The starting design is a nanobody (VHH) of 118 residues, modelled against a VapC family toxin from a type II toxin-antitoxin system of a Lentisphaerota bacterium. Every structure here is computed rather than measured, and so is every verdict on binding drawn from those structures.

Target: MKAAVGVDTCVVLRLLMGMPEDQATRATRFFSDCMRQGVAILVNDLIVAEVYHALLYYYDVPKAQALATLQAFLATPGVLCRGLAPAELAAYDGKGAGSVDRLIRADLLKQTDRLVSFDKDFCRLPGVRTL

Starting design: QVQLVESGGGLVQAGGSLRLSCAASGSTDSIDRMGWYRQAPGKERELVAAIRILWGYAYYADSVKGRFTISRDNAKNTVYLQMNSLKPEDTAVYYCAARVYSSDPYYWGQGTQVTVSS

Here is the predicted structure of the unmutated complex.
């Protein structure tokens, strides 16, 4: 089992945005120390969804920038996501149903081949039907 | 130790565009962020735009949002500032800056003059 340390949504936000400066400095130094030591930074799909939501709705980051920043983070050597977000977001071009909906769909499809929704954009995804 | 070389400044009519480039050399693998600052005569140097090198998050001064775009090419250790819809108020010396840690002094380029005529 390789060494890993779990980080929460706030730590990821400080890494990505570089603010506020004191917490961002501490987070960045922690990240750099982990990379030097071969310790993985561990996140999961819940953290990815929370970070995406915060970037869009709390920080008003444009959708394209939020997506690109998250894609870069998940592709960073030493960042490990236990879940579906790396594959789902790597394939996502930013159009149609959003990142969180895509993670929800991917997770539910592990248990069923049928999804229903009232949301038009979500229903355009494979396996999702209008209710 | 980081060295920064700017290019792309000049004279342009109001409403026009310029693209600034800043190439970094030296110990570039530790750079946390790069950006552009500007200083008009009689004013303090102010942030224009900056970008987190590893993850690409960009941020801007309010006065340039929507008009300027910062971008990076990590393979070339270069950042760019695309300046559109230029105004006479954008006239300044533009400095490339890089920082390894928040508490460290900035590394600065020599600056490039941007002059926007009305």
């Amino acid at each position: 089992m390789k060494a890993a340390v779990g980080v929460d949504t706030c730590v990821v936000l400080r890494l990505l945005m570089g603010m506020p400066e004191d917490q961002a400095t501490r987070a960045t130094r922690f990240f750099s120390d982990c990379m030097r030591q071969g310790v993985a930074i561990l996140v999961n799909d819940l953290i990815v969804a929370e970070v995406y939501h915060a970037l869009l709705y709390y920080y008003d980051v444009p959708k394209a920038q939020a997506l690109a920043t998250l894609q870069a983070f998940l592709a960073t050597p030493g960042v490990l996501c236990r879940g579906l977000a790396p594959a789902e977001l790597a394939a996502y071009d930013g159009k149609g149903a959003g990142s969180v909906d895509r993670l929800i769909r991917a997770d539910l499809l592990k248990q069923t081949d049928r999804l229903v929704s009232f949301d038009k954009d979500f229903c355009r995804l494979p396996g999702v039907r209008t209710l | 130790q980081v060295q920064l070389v700017e290019s792309g400044g000049g004279l342009v009519q109001a409403g026009g565009s310029l693209r600034l480039s800043c190439a970094a050399s030296g110990s570039t693998d530790s750079i946390d962020r790069m950006g552009w600052y500007r200083q008009a005569p009689g004013k303090e140097r102010e942030l224009v735009a900056a970008i987190r090198i590893l993850w690409g998050y960009a941020y801007y001064a309010d006065s340039v949002k929507g008009r300027f775009t910062i971008s990076r090419d990590n393979a070339k250790n270069t950042v760019y500032l695309q300046m559109n819809s230029l105004k006479p108020e954008d006239t300044a010396v533009y400095y490339c800056a890089a920082r390894v840690y928040s508490s460290d002094p900035y590394y600065w380029g020599q600056g490039t003059q941007v002059t926007v005529s009305s």

Residues are numbered sequentially along each chain, not by an antibody scheme. The binder leans mostly on CDR2. Its R52 hydrogen-bonds to the target's T28 and L15 backbone, and its L54 rests against the target's F31. Its W55 nestles among the target's L15, L16, F31 and F73 and hydrogen-bonds to T76. The binder's Y57 lies against the target's M17, V61 and Q65, and the backbone of its A58 bonds to that same Q65. From CDR3, R99 forms a salt bridge with the target's E21.

## Step 1: D32→Q and R52→W

Is predicted binding preserved with D32→Q in CDR1 and R52→W in CDR2? No, it's reduced. The binder's D32 only grazes the target's T28, but R52 hydrogen-bonds to both T28 and the L15 backbone. With both swaps, the binder finds no reliable placement. A rigid tryptophan may fit poorly where flexible arginine reaches, though either swap could be responsible.

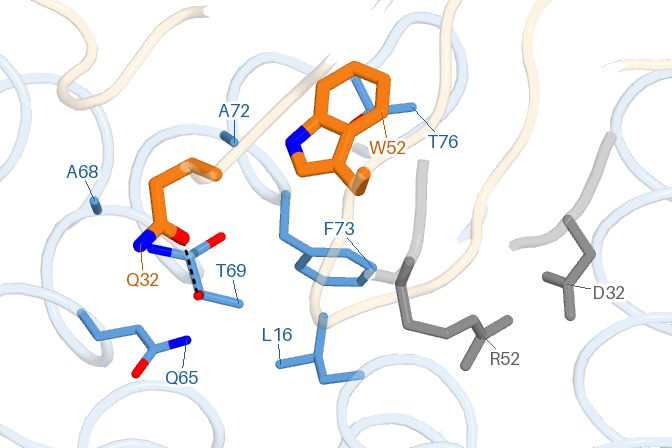
R52→W and D32→Q with the target's L16, Q65, F73 and T76, showing old side chains in gray, new ones in orange and target residues in blue. The close-ups each come from a single predicted structure, whose polar contacts are dashed; only those that persist from model to model count as bonds in the text.

## Step 2: R52→T and S102→G

Is the variant with R52→T in CDR2 and S102→G in CDR3 predicted to bind more tightly or more loosely? More tightly, and it becomes the running best. The short T52 stays against the target's M17 and trades arginine's hydrogen bonds for one to the L16 backbone. G102, like the serine it replaces, only brushes the target. Elsewhere, the binder's D32 meets the target's T28, its R33 forms a salt bridge with E21, and its Y59 reaches M19. Smaller side chains may let the loops settle closer, but neither swap can be credited alone.

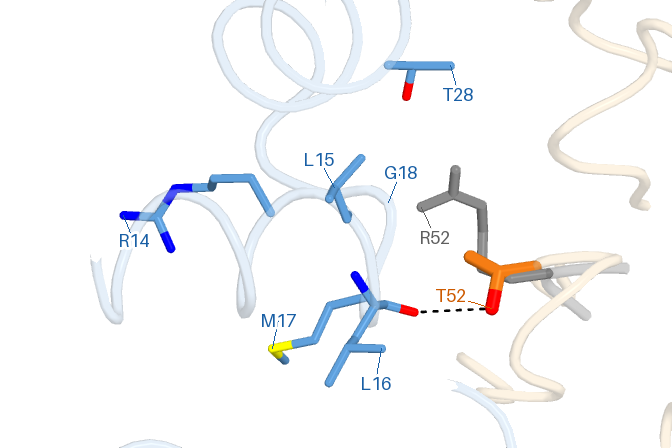
R52→T with the target's L15, L16, M17, G18 and T28.

## Step 3: Y101→W

Does Y101→W in CDR3 weaken or strengthen the modelled association? It does neither, so Y101 stays. Tyrosine lies against the target's T28 and S32, tryptophan against T28 and F31. The binder's G102 gains backbone hydrogen bonds to the target's T28 and R29, while its D32 loses its packing against T28. The gains and losses appear to cancel.

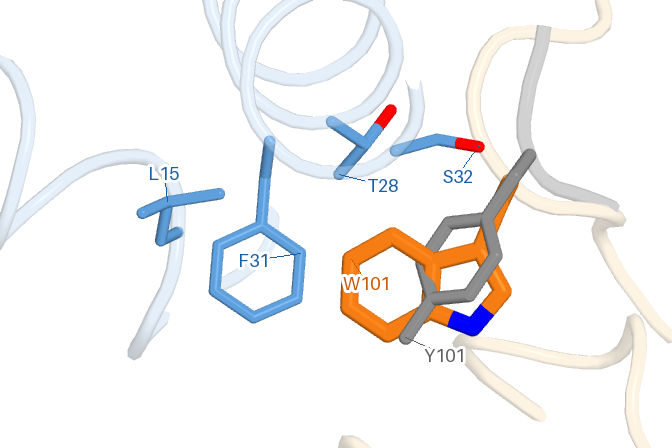
Y101→W with the target's L15, T28, F31 and S32.

## Step 4: Y57→I

Is binding expected to survive Y57→I in CDR2? Not fully: it's reduced, and the swap is dropped. Tyrosine spans the target's M17, M19, V61 and Q65, whereas isoleucine keeps only M17 of these and turns to L16 and T69. The backbone bond to the target's Q65 moves from the binder's A58 to G56. A broad ring probably covers this patch better than a short, branched side chain.

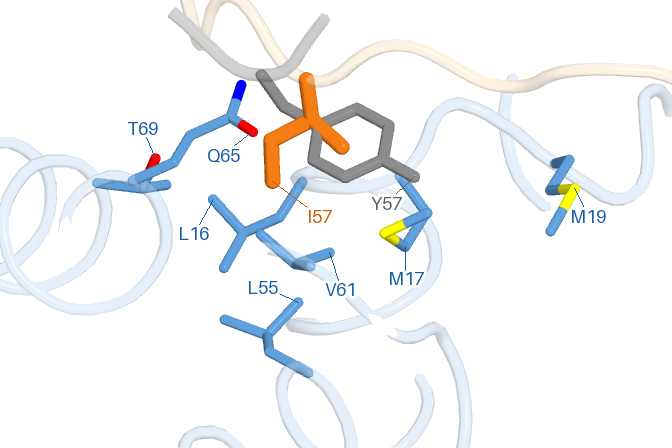
Y57→I with the target's L16, M17, M19, V61, Q65 and T69.

## Step 5: A58→T and Y101→K

Do A58→T in CDR2 and Y101→K in CDR3 give a tighter or a looser predicted binder? A much looser one, with no dependable pose. In the running best, A58 bonds through its backbone to the target's Q65, and Y101 covers the target's T28 and S32. Branched threonine might disturb that backbone, or lysine might be a poor stand-in for the ring. The pair cannot tell us which.

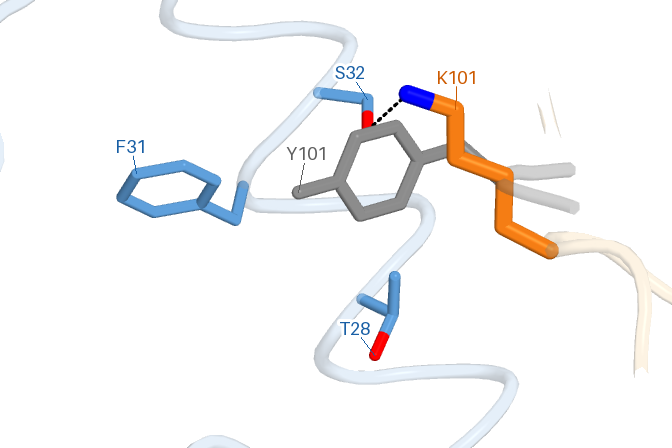
Y101→K with the target's T28, F31 and S32.

## Step 6: T52→V

Does T52→V in CDR2 weaken or strengthen the computed association? It weakens it sharply. Threonine touches the target's M17 and hydrogen-bonds to the L16 backbone; with valine, the complex has no settled arrangement. Valine has nearly the same shape, with a methyl in place of the hydroxyl, so the missing hydrogen bond is the likely cause. The starting arginine also bonds to this stretch of target backbone.

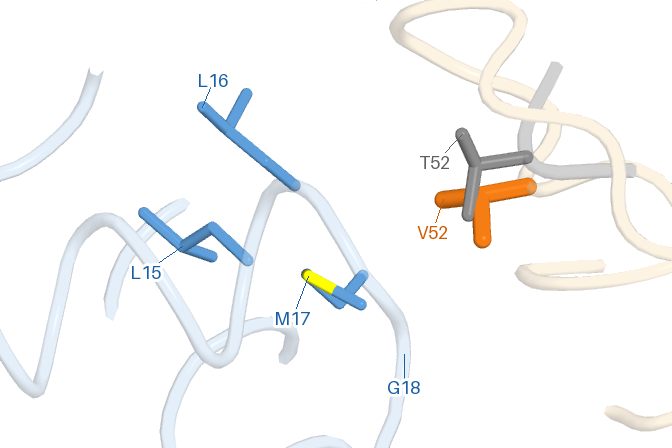
T52→V with the target's L15, L16, M17 and G18.

## Step 7: Y57→H and G102→K

Is modelled binding preserved with Y57→H in CDR2 and G102→K in CDR3? No, it's greatly reduced, and the binder's position becomes uncertain. Histidine offers a smaller, more polar ring to the target's nonpolar M17, M19 and V61. Lysine brings bulk and positive charge where glycine just skims the target's R29, itself positive. Either could account for the loss.

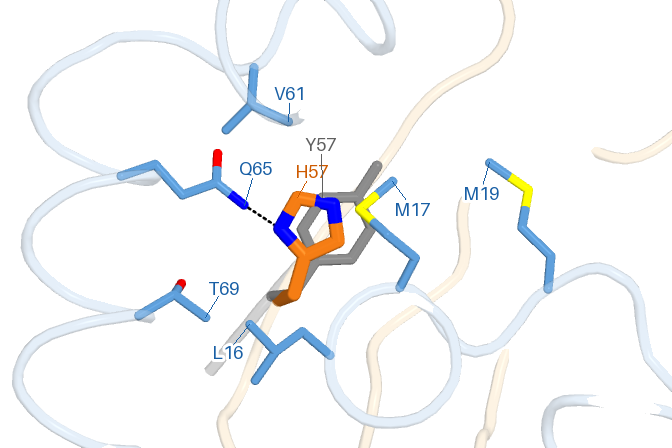
Y57→H with the target's M17, M19, V61 and Q65.

## Step 8: Y101→R

Relative to the running best, is Y101→R in CDR3 predicted to be tighter or looser? Neither; it comes out about level, and Y101 stays. Arginine keeps contact with the target's T28 but gives up S32, while the binder's G102 gains backbone bonds to T28 and R29. This position evidently needs no aromatic ring, and positive charge there is unlikely by itself to explain step 5.

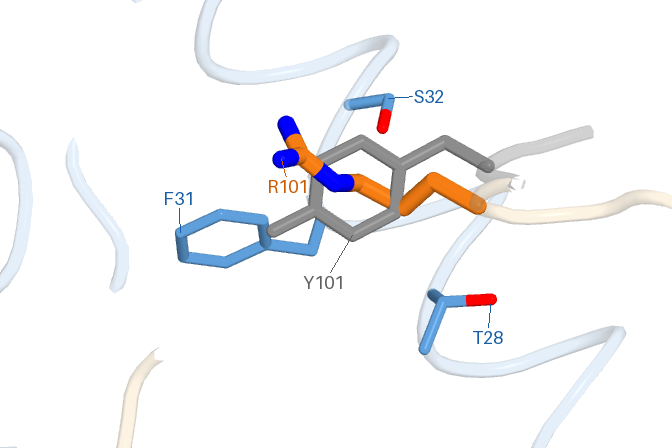
Y101→R with the target's T28, F31 and S32.

## Step 9: D32→N

Does D32→N in CDR1 weaken or strengthen the predicted association? It weakens it greatly. Aspartate lies against the target's T28 and hydrogen-bonds to it, but the asparagine variant cannot be placed with confidence. The swap keeps the size and removes the negative charge. Asparagine can also form hydrogen bonds, so the contacts don't explain so large a drop.

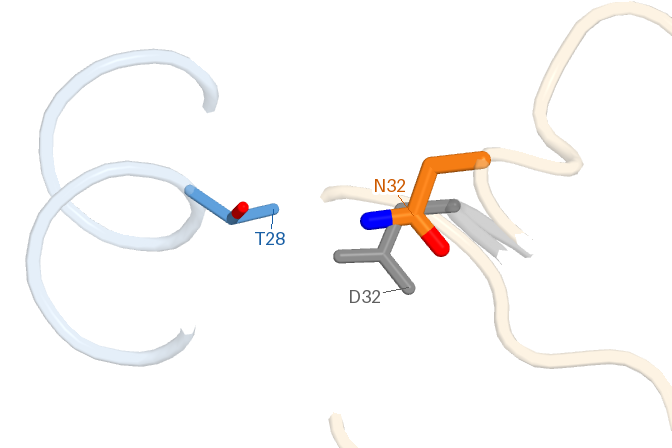
D32→N with the target's T28.

## Step 10: Y106→N

Is binding predicted to hold with Y106→N in CDR3? No, it falls steeply, and no convincing pose remains. Tyrosine both rests against the target's E21 and hydrogen-bonds to it. Asparagine is polar too, but probably too short to reach the glutamate, and it has no ring to lay against it.

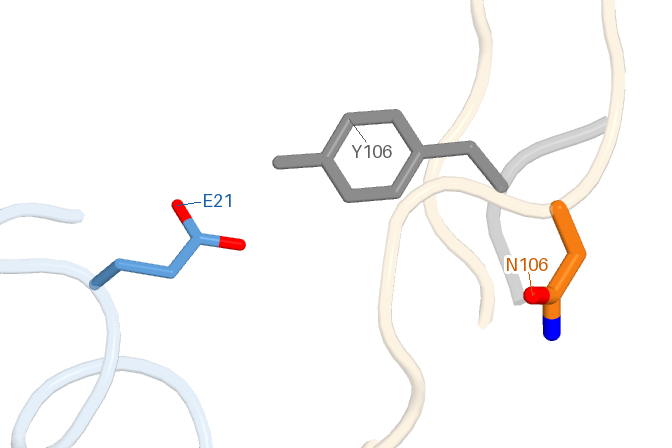
Y106→N with the target's E21.

## Step 11: Y59→G and G102→M

With Y59→G in CDR2 and G102→M in CDR3, is the modelled binder tighter or looser? Far looser, with no trustworthy placement. Glycine removes the binder's ring that touches the target's M19, and methionine adds bulk close to the target's R29. As in step 7, a large residue at 102 accompanies a steep loss, but both times another swap shares the suspicion.

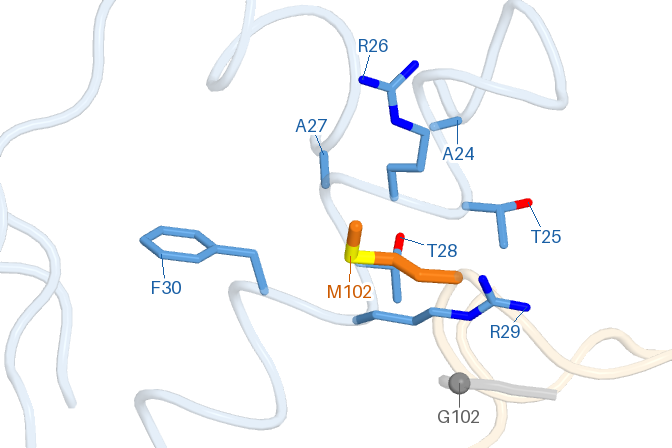
G102→M, with the variant laid onto the earlier design's pose, beside the target's T25, T28 and R29.

## Step 12: D32→Y and V100→N

Do D32→Y in CDR1 and V100→N in CDR3 weaken or strengthen the computed association? They strengthen it, and both enter the running best. Where aspartate meets only the target's T28, tyrosine spreads over A24, T25 and T28 and hydrogen-bonds to T25. V100 has no steady contact, and N100 only grazes T25. The binder's R99 trades its bond to the target's G18 backbone for one to T25, and the binder's R33 takes up G18. The ring makes the more visible change, but this pair does not show which swap matters.

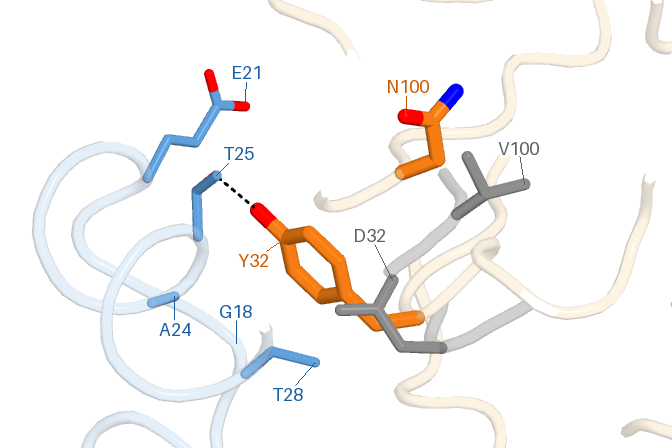
D32→Y and V100→N with the target's A24, T25 and T28.

## Step 13: Y32→D

Is predicted binding preserved when Y32→D restores aspartate to CDR1? Yes, essentially, and the running best keeps Y32. Aspartate gives up the target's A24 and T25 and again bonds to T28, while the binder's R33 loses its salt bridge with E21. This variant differs from the step 2 design only by V100→N, so N100 may supply much of the gain in step 12. With so little target contact, it might act by shaping CDR3.

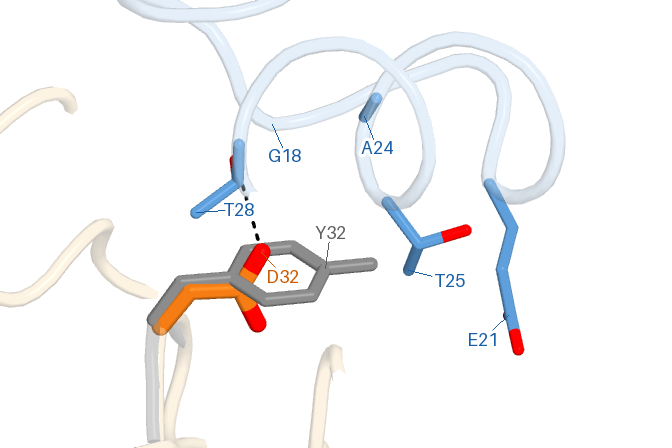
Y32→D with the target's E21, A24, T25 and T28.

## Step 14: Y57→R and Y101→P

Are Y57→R in CDR2 and Y101→P in CDR3 expected to make binding tighter or looser? Much looser, and the pose becomes unreliable. Arginine puts a charge where tyrosine meets the target's nonpolar M17 and V61. Y101 now lies along the target's T28, R29 and S32, bonding to R29 through its backbone and also to S32. Proline lacks that reach and constrains the loop. Either swap could do the damage.

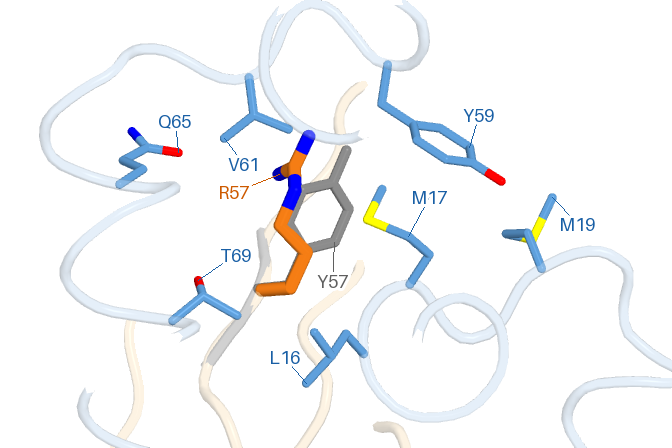
Y57→R with the target's M17, V61 and Q65.

## Step 15: R99→K and Y101→W

Do R99→K and Y101→W, both in CDR3, weaken or strengthen the modelled association? They weaken it severely, leaving no clear binding pose. R99 hydrogen-bonds to the target's T25, and lysine keeps the charge but has less reach and fewer ways to bond. Tryptophan removes the tyrosine hydroxyl near the target's S32. This pair alone cannot separate the two effects.

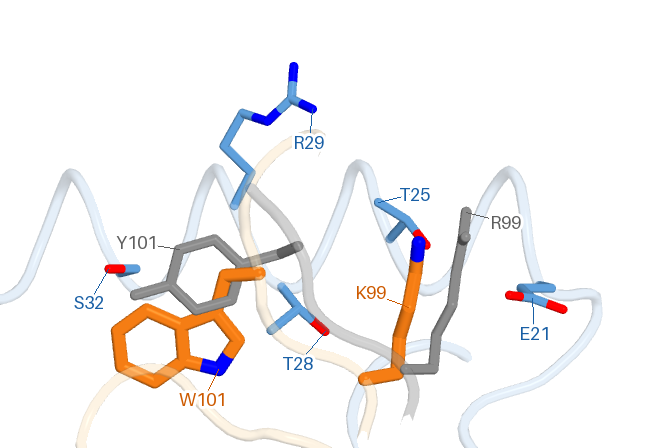
Y101→W and R99→K with the target's E21, T25, T28, R29 and S32.

## Step 16: Y101→W

Is computed binding preserved with Y101→W alone? Preserved and improved, so W101 joins the running best. Tryptophan keeps the target's T28 and exchanges R29 and S32 for the aromatic F31. Meanwhile, the binder's Y32 leaves the target's A24 and T25 and hydrogen-bonds to the backbone of R14, L15 and G18. The same swap is neutral in step 3, before Y32 and N100 arrive, so its benefit seems to depend on those neighbors. The result also points to R99→K as the cause of the loss in step 15.

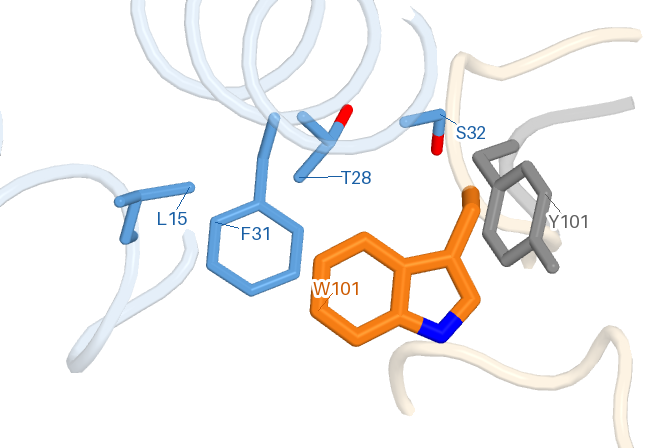
Y101→W, with the old binder laid onto the new pose, beside the target's L15, T28, F31 and S32.

## Step 17: W55→R and R99→P

Is the variant with W55→R in CDR2 and R99→P in CDR3 a tighter or a looser binder in the prediction? Far looser, with no credible pose. W55 sits among the target's L15, L16, F31, A72 and F73, a greasy setting ill suited to arginine's charge. Proline at 99 can make neither the salt bridge to the target's E21 nor the side-chain bond to T25. Both look costly, though their shares are unknown.

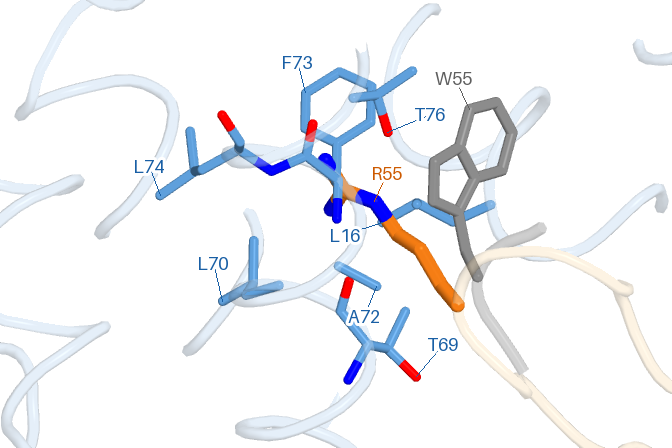
W55→R, with the variant laid onto the earlier design's pose, beside the target's L16, A72, F73 and T76.

## Step 18: Y32→N and Y57→F

Do Y32→N in CDR1 and Y57→F in CDR2 weaken or strengthen the predicted association? They weaken it greatly, so neither is kept. N32 bonds to the target's T28 but loses tyrosine's bonds to the R14, L15 and G18 backbone, and the binder's G102 loses its backbone bonds too. F57 keeps the target's L16, M17 and V61 and adds L55, Q65 and T69, yet that wider contact does not rescue the pair. Step 9 makes asparagine the likelier culprit, though phenylalanine is not cleared.

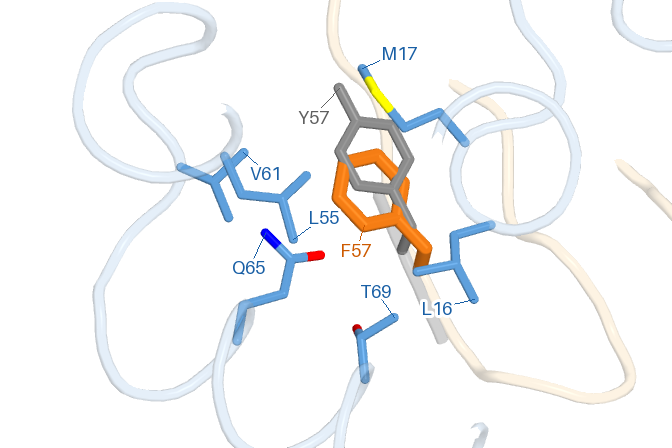
Y57→F with the target's L16, M17, L55, V61, Q65 and T69.

## What the target wants

The best design overall comes from step 16 and carries D32→Y, R52→T, V100→N, Y101→W and S102→G. It is predicted to bind far better than the starting design, with moderate confidence in the modelled interface.

Final design: QVQLVESGGGLVQAGGSLRLSCAASGSTDSIYRMGWYRQAPGKERELVAAITILWGYAYYADSVKGRFTISRDNAKNTVYLQMNSLKPEDTAVYYCAARNWGSDPYYWGQGTQVTVSS

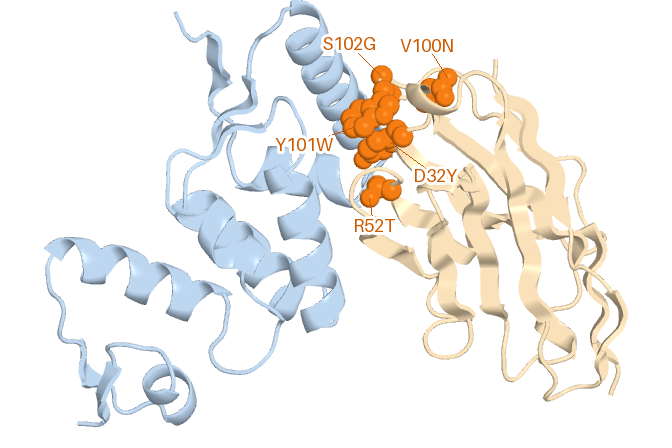
The whole final complex, with the target in pale blue, the binder in pale orange and the side chains that differ from the start as orange spheres.

In CDR2, the predictions favor large aromatic residues against the target's nonpolar surface: W55 among L15, L16, F31, A72 and F73, and Y57 against L16, M17 and V61. Binder position 52 appears to need a hydrogen-bond donor for the target's backbone, and threonine serves in the best design. The binder's A58 and Y59 border this patch at the target's Q65 and M19.

In CDR3, the predictions favor R99 and Y106, whose long, hydrogen-bonding side chains engage the target's E21. Position 101 is more tolerant, but tryptophan against the target's T28 and F31 does best once the binder has Y32 and N100. N100 seems to help indirectly, and G102 bonds through its backbone to the target's T28 and R29. In CDR1, Y32 reaches the backbone of the target's R14, L15 and G18, although aspartate does about as well before W101 is added.

The predictions argue most clearly against N32, V52, I57, K99 and N106 in the binder. Charge at 55 or 57, proline in CDR3 and bulk at 102 also look risky, but appear only in paired swaps. Even swaps that look conservative, such as threonine to valine, aspartate to asparagine or arginine to lysine, can undo this modelled interface.